User: The target is the invasion associated locus B (IalB) protein from an unclassified Pseudovibrio, or possibly one domain of it, and the design is a 65-residue minibinder. How does it sit?

Target: MGLFGSAYKFARRVRVQTLVFLACSLVMTPGFVQDATAGASFWQTKCEGVSREASGLRCVAVQTISLKKSKKLLFKFEVVAPPSNRKPYLLIQGPLGIHLSAGWQLFLDEKLQETLPINTCDARGCFSSKQLNADLLRSWSKGSKLMIKFAPSPGKEQIVDIPLQGFGKALNAIR

Starting design: MEALEFKLKGVDVTVYFDPEEKKVLRVEIEIGEDSPAFENDEALRKLIDEAADIVDEFIEEEAKQ

Computed backbone of the complex, before any changes:
Amino acid sequence: MGLFGSAYKFARRVRVQTLVFLACSLVMTPGFVQDATAGASFWQTKCEGVSREASGLRCVAVQTISLKKSKKLLFKFEVVAPPSNRKPYLLIQGPLGIHLSAGWQLFLDEKLQETLPINTCDARGCFSSKQLNADLLRSWSKGSKLMIKFAPSPGKEQIVDIPLQGFGKALNAIR
Amino acid sequence: MEALEFKLKGVDVTVYFDPEEKKVLRVEIEIGEDSPAFENDEALRKLIDEAADIVDEFIEEEAKQ
Repeated sequence: MGLFGSAYKFARRVRVQTLVFLACSLVMTPGFVQDATAGASFWQTKCEGVSREASGLRCVAVQTISLKKSKKLLFKFEVVAPPSNRKPYLLIQGPLGIHLSAGWQLFLDEKLQETLPINTCDARGCFSSKQLNADLLRSWSKGSKLMIKFAPSPGKEQIVDIPLQGFGKALNAIR
Repeated sequence: MEALEFKLKGVDVTVYFDPEEKKVLRVEIEIGEDSPAFENDEALRKLIDEAADIVDEFIEEEAKQ
């Protein structure tokens, strides 16, 4: 496999639906999951566009929490700014197999902010969305952490911390 | 649908494409603390177009094999 003969051939090729195809060419074994414990910022900015016909950019500020051993996604927090109006909204993706009626109890710096209903679930997880306003965004930019509390089963509780270090910077990139 | 992941001008990019239609579908750019700052949407669009061009060339070269 010398599929890759030029400098940009250091790229890693991934099949989104079937990850096992192109036997062969192995270039580098990248590390594994992104460091869950590293970095001065816990938030990343990703921007996407449609090539050549793209007239808009869609940027998100995102934090992903994964289980260390299995690398399985636990939570994904996205603040999304659609190109047409630039009004951000929050999209939370969390685990399947939970007590849905408890929803996501969202805390800012240990104070309950809101309980969000779980809007829908599919094979990837359970999702909630919420439009954000300027006051809320300011409070998150000044805060230290969010916590999301949920019920893995009736009568049980679990809490996951979502640090806010880097959120204000990532938010500024999507405005 | 398939994707290529690579660095372009110090920025991590992921380009999604359709190998049957030989067409780039979209480009994702990850911006971290170690990435260059982008001053405006025009700079980001230029990088997106450049990444798409690179993968378009890759698709054409692969089709000749």

Reply: All structures and binding outcomes here are computed by a model, not measured. The binder pairs backbone to backbone with two target strands: its M1, A3 and E5 with the target's V16, V14 and R12, and its V27, I29 and I31 with the target's G49, C47 and T45. Its helix reaches the target's L57, R52, Y8 and R13. Each step is compared with the parent, the best design so far.

User: Is predicted binding worse or better with I29->K?

Reply: Worse. The binder's I29, in its third strand, makes a backbone hydrogen bond with the target's C47. With lysine, the model cannot place the binder reliably. A charge may be hard to accommodate at this hydrophobic position.

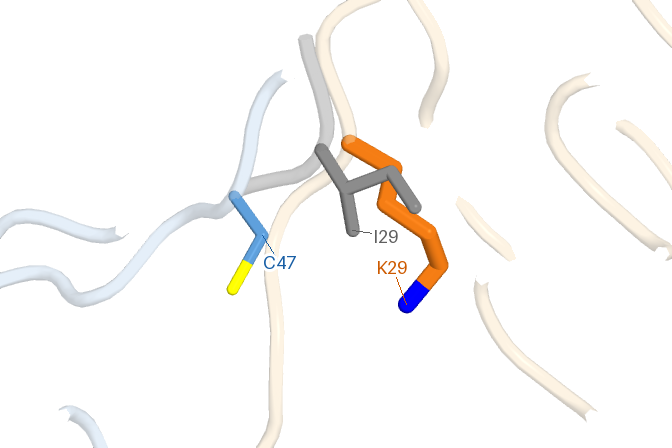
I29->K beside the target's C47, with the old side chain gray, the new one orange and target residues blue. Throughout, dashed lines are the polar contacts of just the one model drawn; only those that persist from model to model count as bonds in the text.

User: Is the E28->K variant predicted to bind worse than the parent?

Reply: Yes, worse. The binder's E28 lies near the like-charged E48 of the target, so lysine looks attractive. Yet the variant has no dependable pose, and the contacts do not explain why.

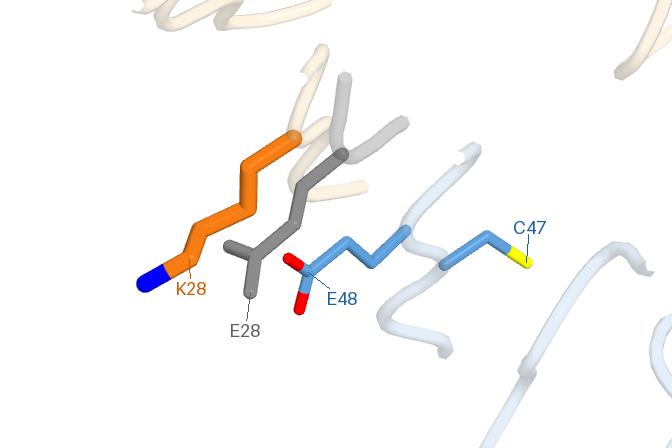
E28->K with the target's C47 and E48.

User: True or false: V27->T with E28->R is predicted to favor binding.

Reply: False; it comes out about the same, though the pose is uncertain. The parent's V27 pairs with the target's G49, and its E28 is near the target's E48. Neither new contact can be read, and the two effects cannot be separated.

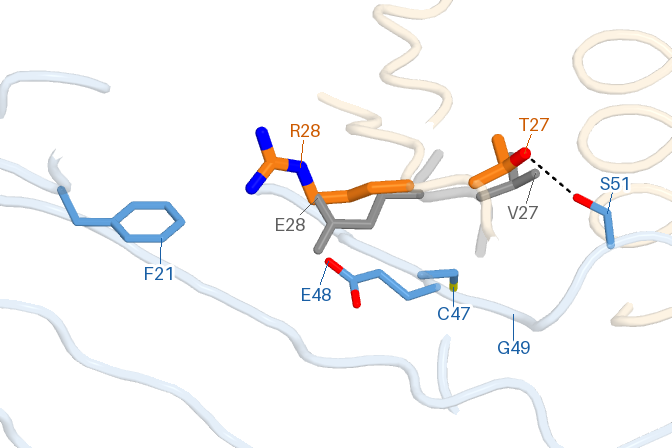
V27->T and E28->R near the target's C47, E48 and G49.

User: Say whether E2->I with I48->P hurts or helps predicted binding.

Reply: It hurts. The binder's E2 forms a salt bridge with the target's R13, and its helical I48 rests on the target's G49. The variant has no reliable placement. Isoleucine cannot form that bridge and proline disrupts helices, so either could be responsible.

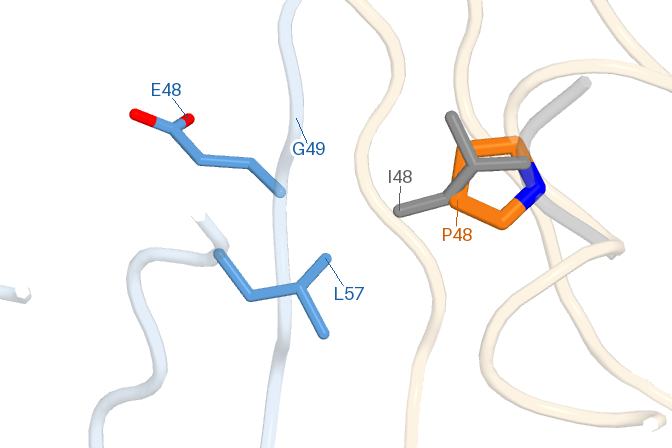
I48->P laid onto the parent's pose, with the target's E48, G49 and L57.

User: Does the model make binding worse or better with L4->Q?

Reply: Worse. The binder's L4, in its first strand, lies against the target's R13. Glutamine leaves the pose unresolved, perhaps because a polar amide supports this strand's packing less well than leucine.

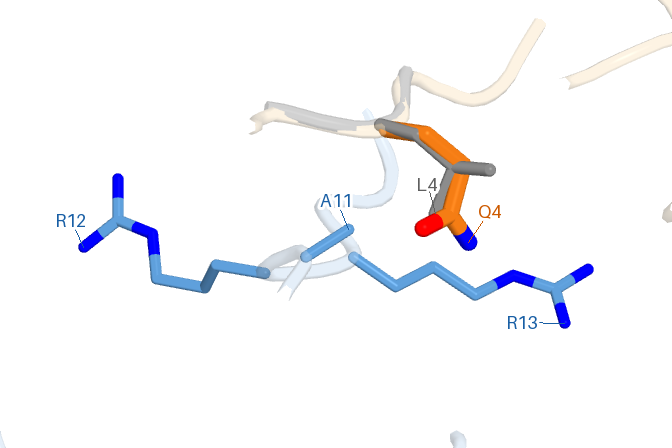
L4->Q laid onto the parent's pose, with the target's A11, R12 and R13.

User: Is F58->H expected to bind worse than the parent?

Reply: No, it is about equivalent. In the binder's helix, F58 contacts the target's F4, Y8 and R13, while histidine keeps only F4. The fuller packing seems dispensable.

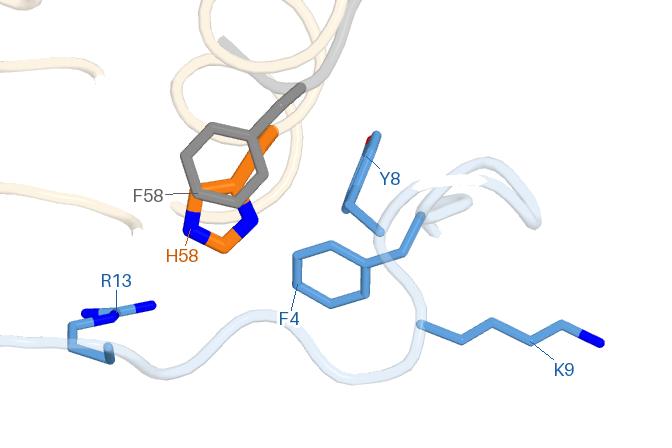
F58->H with the target's F4, Y8 and R13.

User: True or false: A52->S would favor binding in the model.

Reply: False; it is essentially unaffected. The binder's A52 only grazes the target's S51 and R52. Serine hydrogen-bonds to S51, and the binder's R45 gains a bond to the target's E53 backbone. Such bonds may merely replace bonds to water.

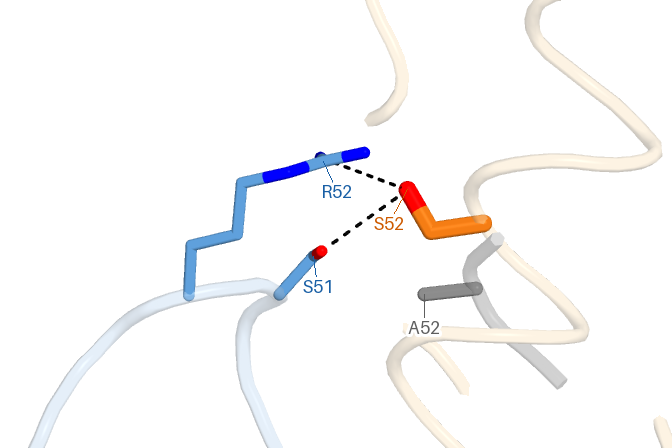
A52->S with the target's S51 and R52.

User: Does D41->V hurt or help predicted binding?

Reply: It helps greatly, and this variant becomes the parent. The binder's helical D41 sits against the target's L57. Valine keeps that contact, packs on the target's R175 and makes a backbone hydrogen bond with it. Elsewhere, the binder's I29, G32 and E33 gain contacts with the target's C47, K169 and F42 respectively, although its L44 leaves L57. Replacing a charge beside a leucine with a hydrophobic group probably lets this region settle closer.

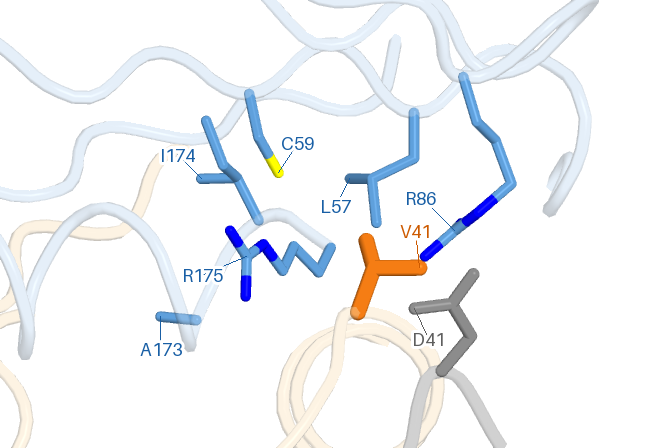
D41->V with the target's L57, I174 and R175.

User: Is modelled binding worse or better with E33->D?

Reply: Worse. The binder's loop residue E33 lies on the target's F42 and has a backbone hydrogen bond to the target's K169. Aspartate keeps the packing but loses the bond. Since the charge is unchanged, the shorter side chain may shift the loop.

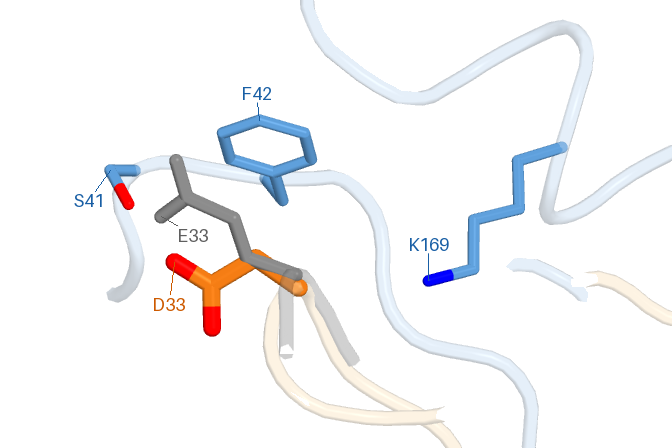
E33->D with the target's S41, F42 and K169.

User: Is L44->F predicted to bind worse than the parent?

Reply: Yes, much worse. The binder's L44 now packs from the helix onto the target's A173. With phenylalanine, no trustworthy pose emerges, suggesting the ring is too bulky for this space.

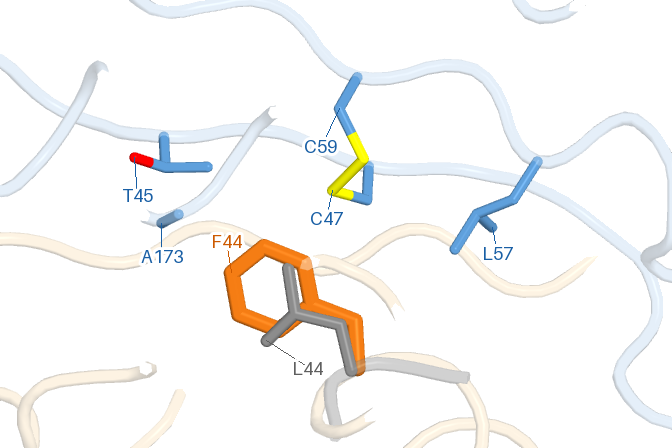
L44->F with the target's C47, L57 and A173.

User: True or false: F58->A is expected to favor binding.

Reply: False; little changes. The binder's F58 touches the target's Y8 and R13, whereas alanine touches its L3 and F4. The binder's V41 gains the target's R86, while its M1 loses a backbone bond to V16 and its E62 a salt bridge to R13. Like histidine, alanine suggests this position is forgiving.

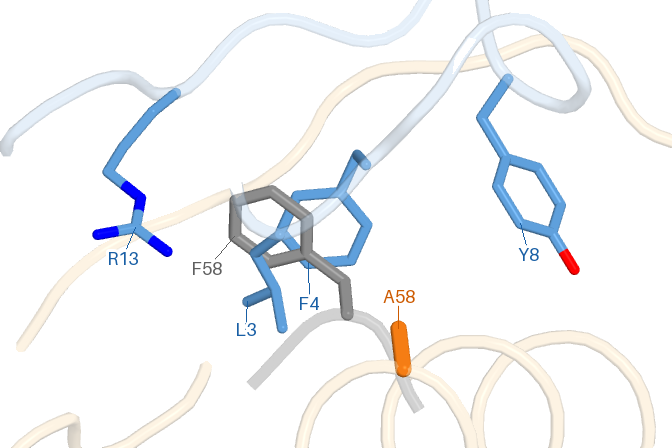
F58->A with the target's L3, F4, Y8 and R13.

User: Say whether E28->R with F58->Y hurts or helps in the predictions.

Reply: It helps, and both mutations carry forward. The binder's R28 turns repulsion from the target's E48 into a salt bridge. Its Y58 keeps the packing on the target's Y8 and R13 and adds a hydrogen bond to R13. The binder's V41 also gains the target's R86, while its E30 loses a bond to Q44. Neither mutation is isolated, and the earlier lysine and arginine variants show that a positive charge at 28 is no guarantee.

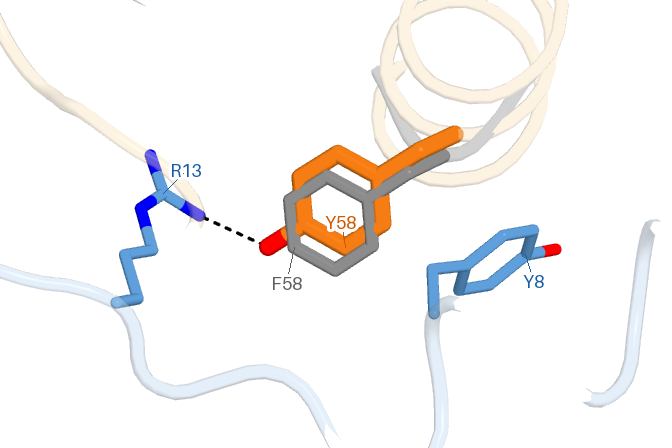
F58->Y with the target's Y8 and R13.

User: Is predicted binding worse or better with R45->Y?

Reply: Far worse. The binder's helical R45 only brushes the target's L57 in this parent, yet tyrosine leaves the model without a reliable pose. So slight a contact does not explain so large a loss.

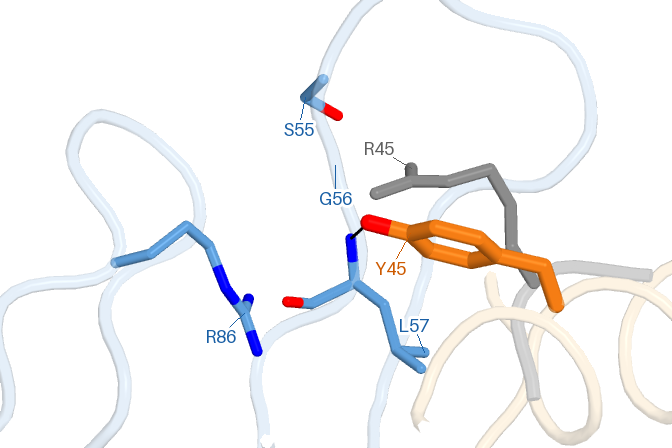
R45->Y with the target's S55, G56, L57 and R86.

User: Is E39->F expected to bind worse than the parent?

Reply: Yes, worse. At this binder loop position, both side chains just skim the target's N172. The binder's V41 gains the target's I174 and its R45 bonds to the E53 backbone, but its I29 stops packing on C47. The ring appears to add hydrophobic surface without finding a partner.

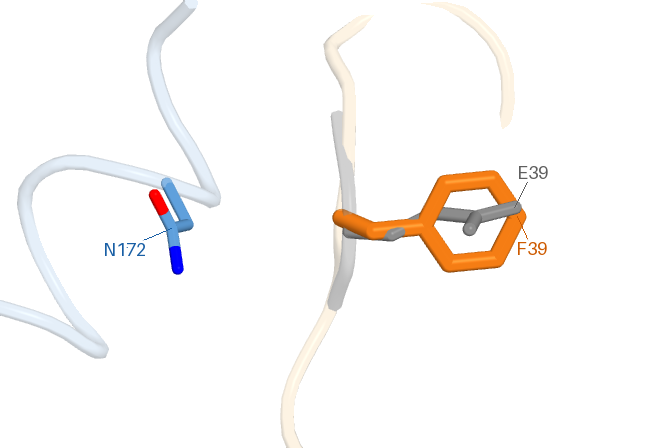
E39->F beside the target's N172.

User: True or false: I31->L would favor predicted binding.

Reply: True, and it joins the parent. In the binder's third strand, leucine keeps isoleucine's backbone bond and packing with the target's T45, while the binder's V41 gains the target's I174. Different branching may improve the fit, but that gain also accompanies E39->F, so it is not a sufficient explanation.

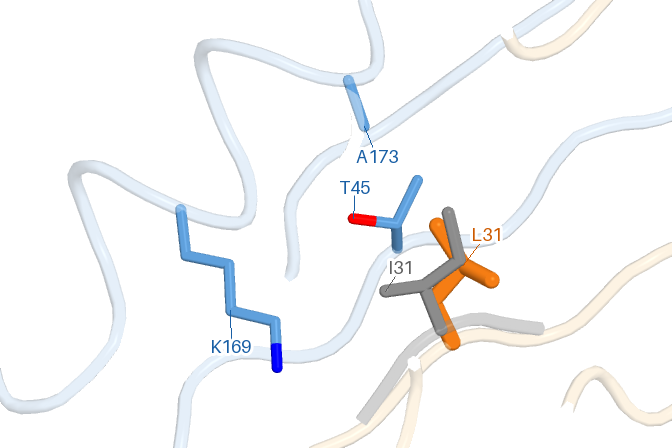
I31->L with the target's T45, K169 and A173.

User: On this parent, does R45->Y hurt or help modelled binding?

Reply: It hurts badly again. Here the binder's R45 hydrogen-bonds to the target's E53 backbone. Tyrosine instead bonds to the A54 backbone and packs on A54 and L57. Despite that packing, a rigid ring seems to suit this target loop less than a flexible, charged arginine.

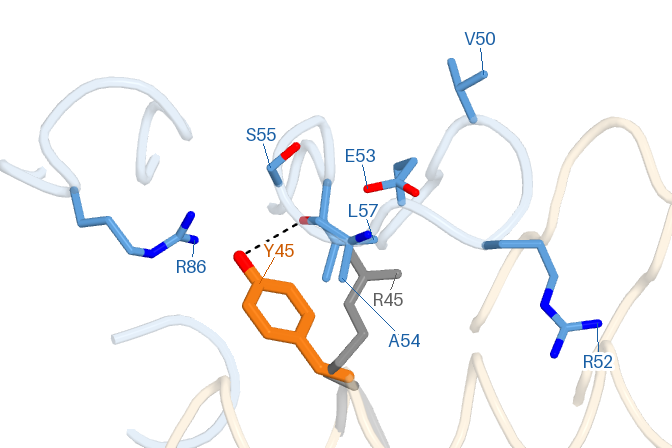
R45->Y with the target's E53, A54 and L57.

User: Is computed binding worse or better with L25->R?

Reply: Neither; it is about unchanged. The binder's L25, in its third strand, hardly reaches the target's V50 and S51. Arginine grazes these and G49, so the position probably lies too far out to matter much.

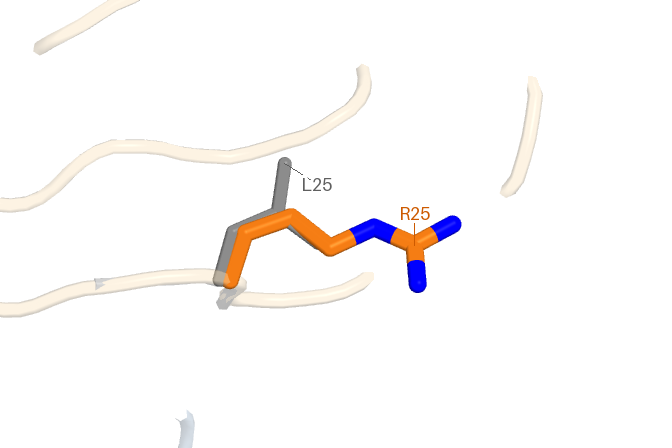
L25->R, with no target residue close enough to be drawn.

User: Is L44->S with E57->K predicted to bind worse than the parent?

Reply: Yes, worse. The binder's L44 now contacts the target's C47, as does serine. Its E57 has no steady partner, and lysine only brushes the target's F4. The binder's E33 loses the target's F42, and its E33 and S35 lose backbone bonds to K169. Serine may underfill the space and loosen that loop, though the lysine could contribute.

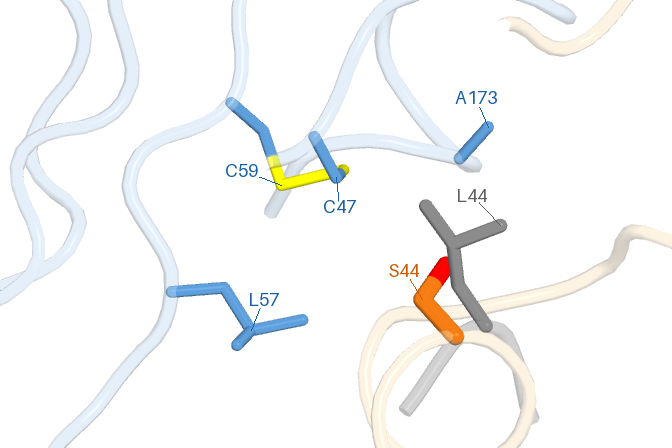
L44->S with the target's C47, L57 and A173.

User: True or false: R26->N is expected to favor binding.

Reply: False; it stays about level. The binder's R26 packs on the target's E48 and forms a salt bridge with it. Asparagine contacts and hydrogen-bonds to both E48 and the G49 backbone, while the binder's I48 and D49 gain contacts with the target's S51. These may offset the lost bridge.

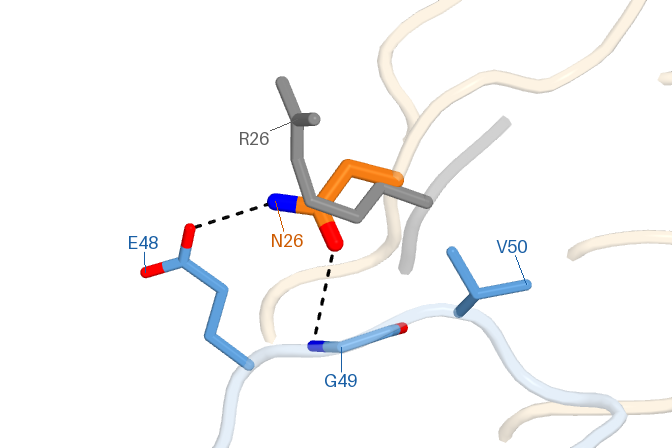
R26->N with the target's E48, G49 and V50.

User: Which design is best overall, and what does this target want?

Reply: The best carries E28->R, I31->L, D41->V and F58->Y. It is predicted to bind far better than the start, with a confidently modelled interface.

Final design: MEALEFKLKGVDVTVYFDPEEKKVLRVRIELGEDSPAFENVEALRKLIDEAADIVDEYIEEEAKQ

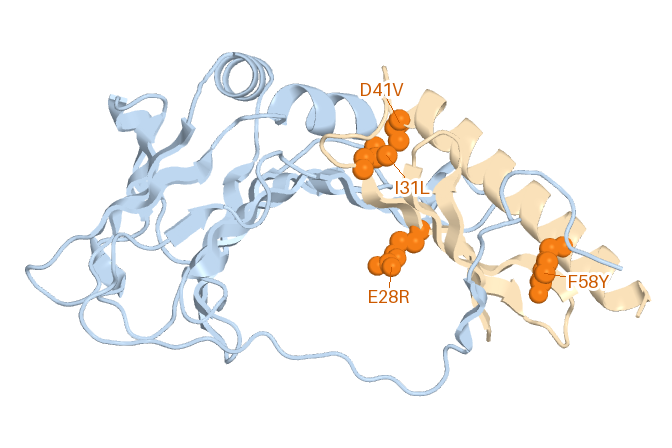
The whole final complex, with the target pale blue, the binder pale orange and side chains that differ from the start as orange spheres.

The predictions favor keeping both strand pairings, along the target's R12 to V16 and T45 to G49, with hydrophobic binder residues at 4, 29 and 31, the last preferably leucine. The clearest gain comes from valine at binder position 41, which ends up against the target's L57, R86, I174 and R175. Nearby, the predictions favor leucine at 44, arginine at 45 and glutamate at 33, in the loop that meets the target's F42 and K169.

Arginine at binder position 28 and tyrosine at 58 are favored as a pair, although in the final model R28 only packs on the target's E48 and the binder's R26 supplies the salt bridge. Binder positions 25, 26, 52 and 58 tolerate the substitutions tried.

The predictions disfavor aromatic rings at binder positions 39, 44 and 45, lysine at 28 or 29, glutamine at 4 and aspartate at 33 or 41. They also disfavor the pairs E2->I with I48->P and L44->S with E57->K.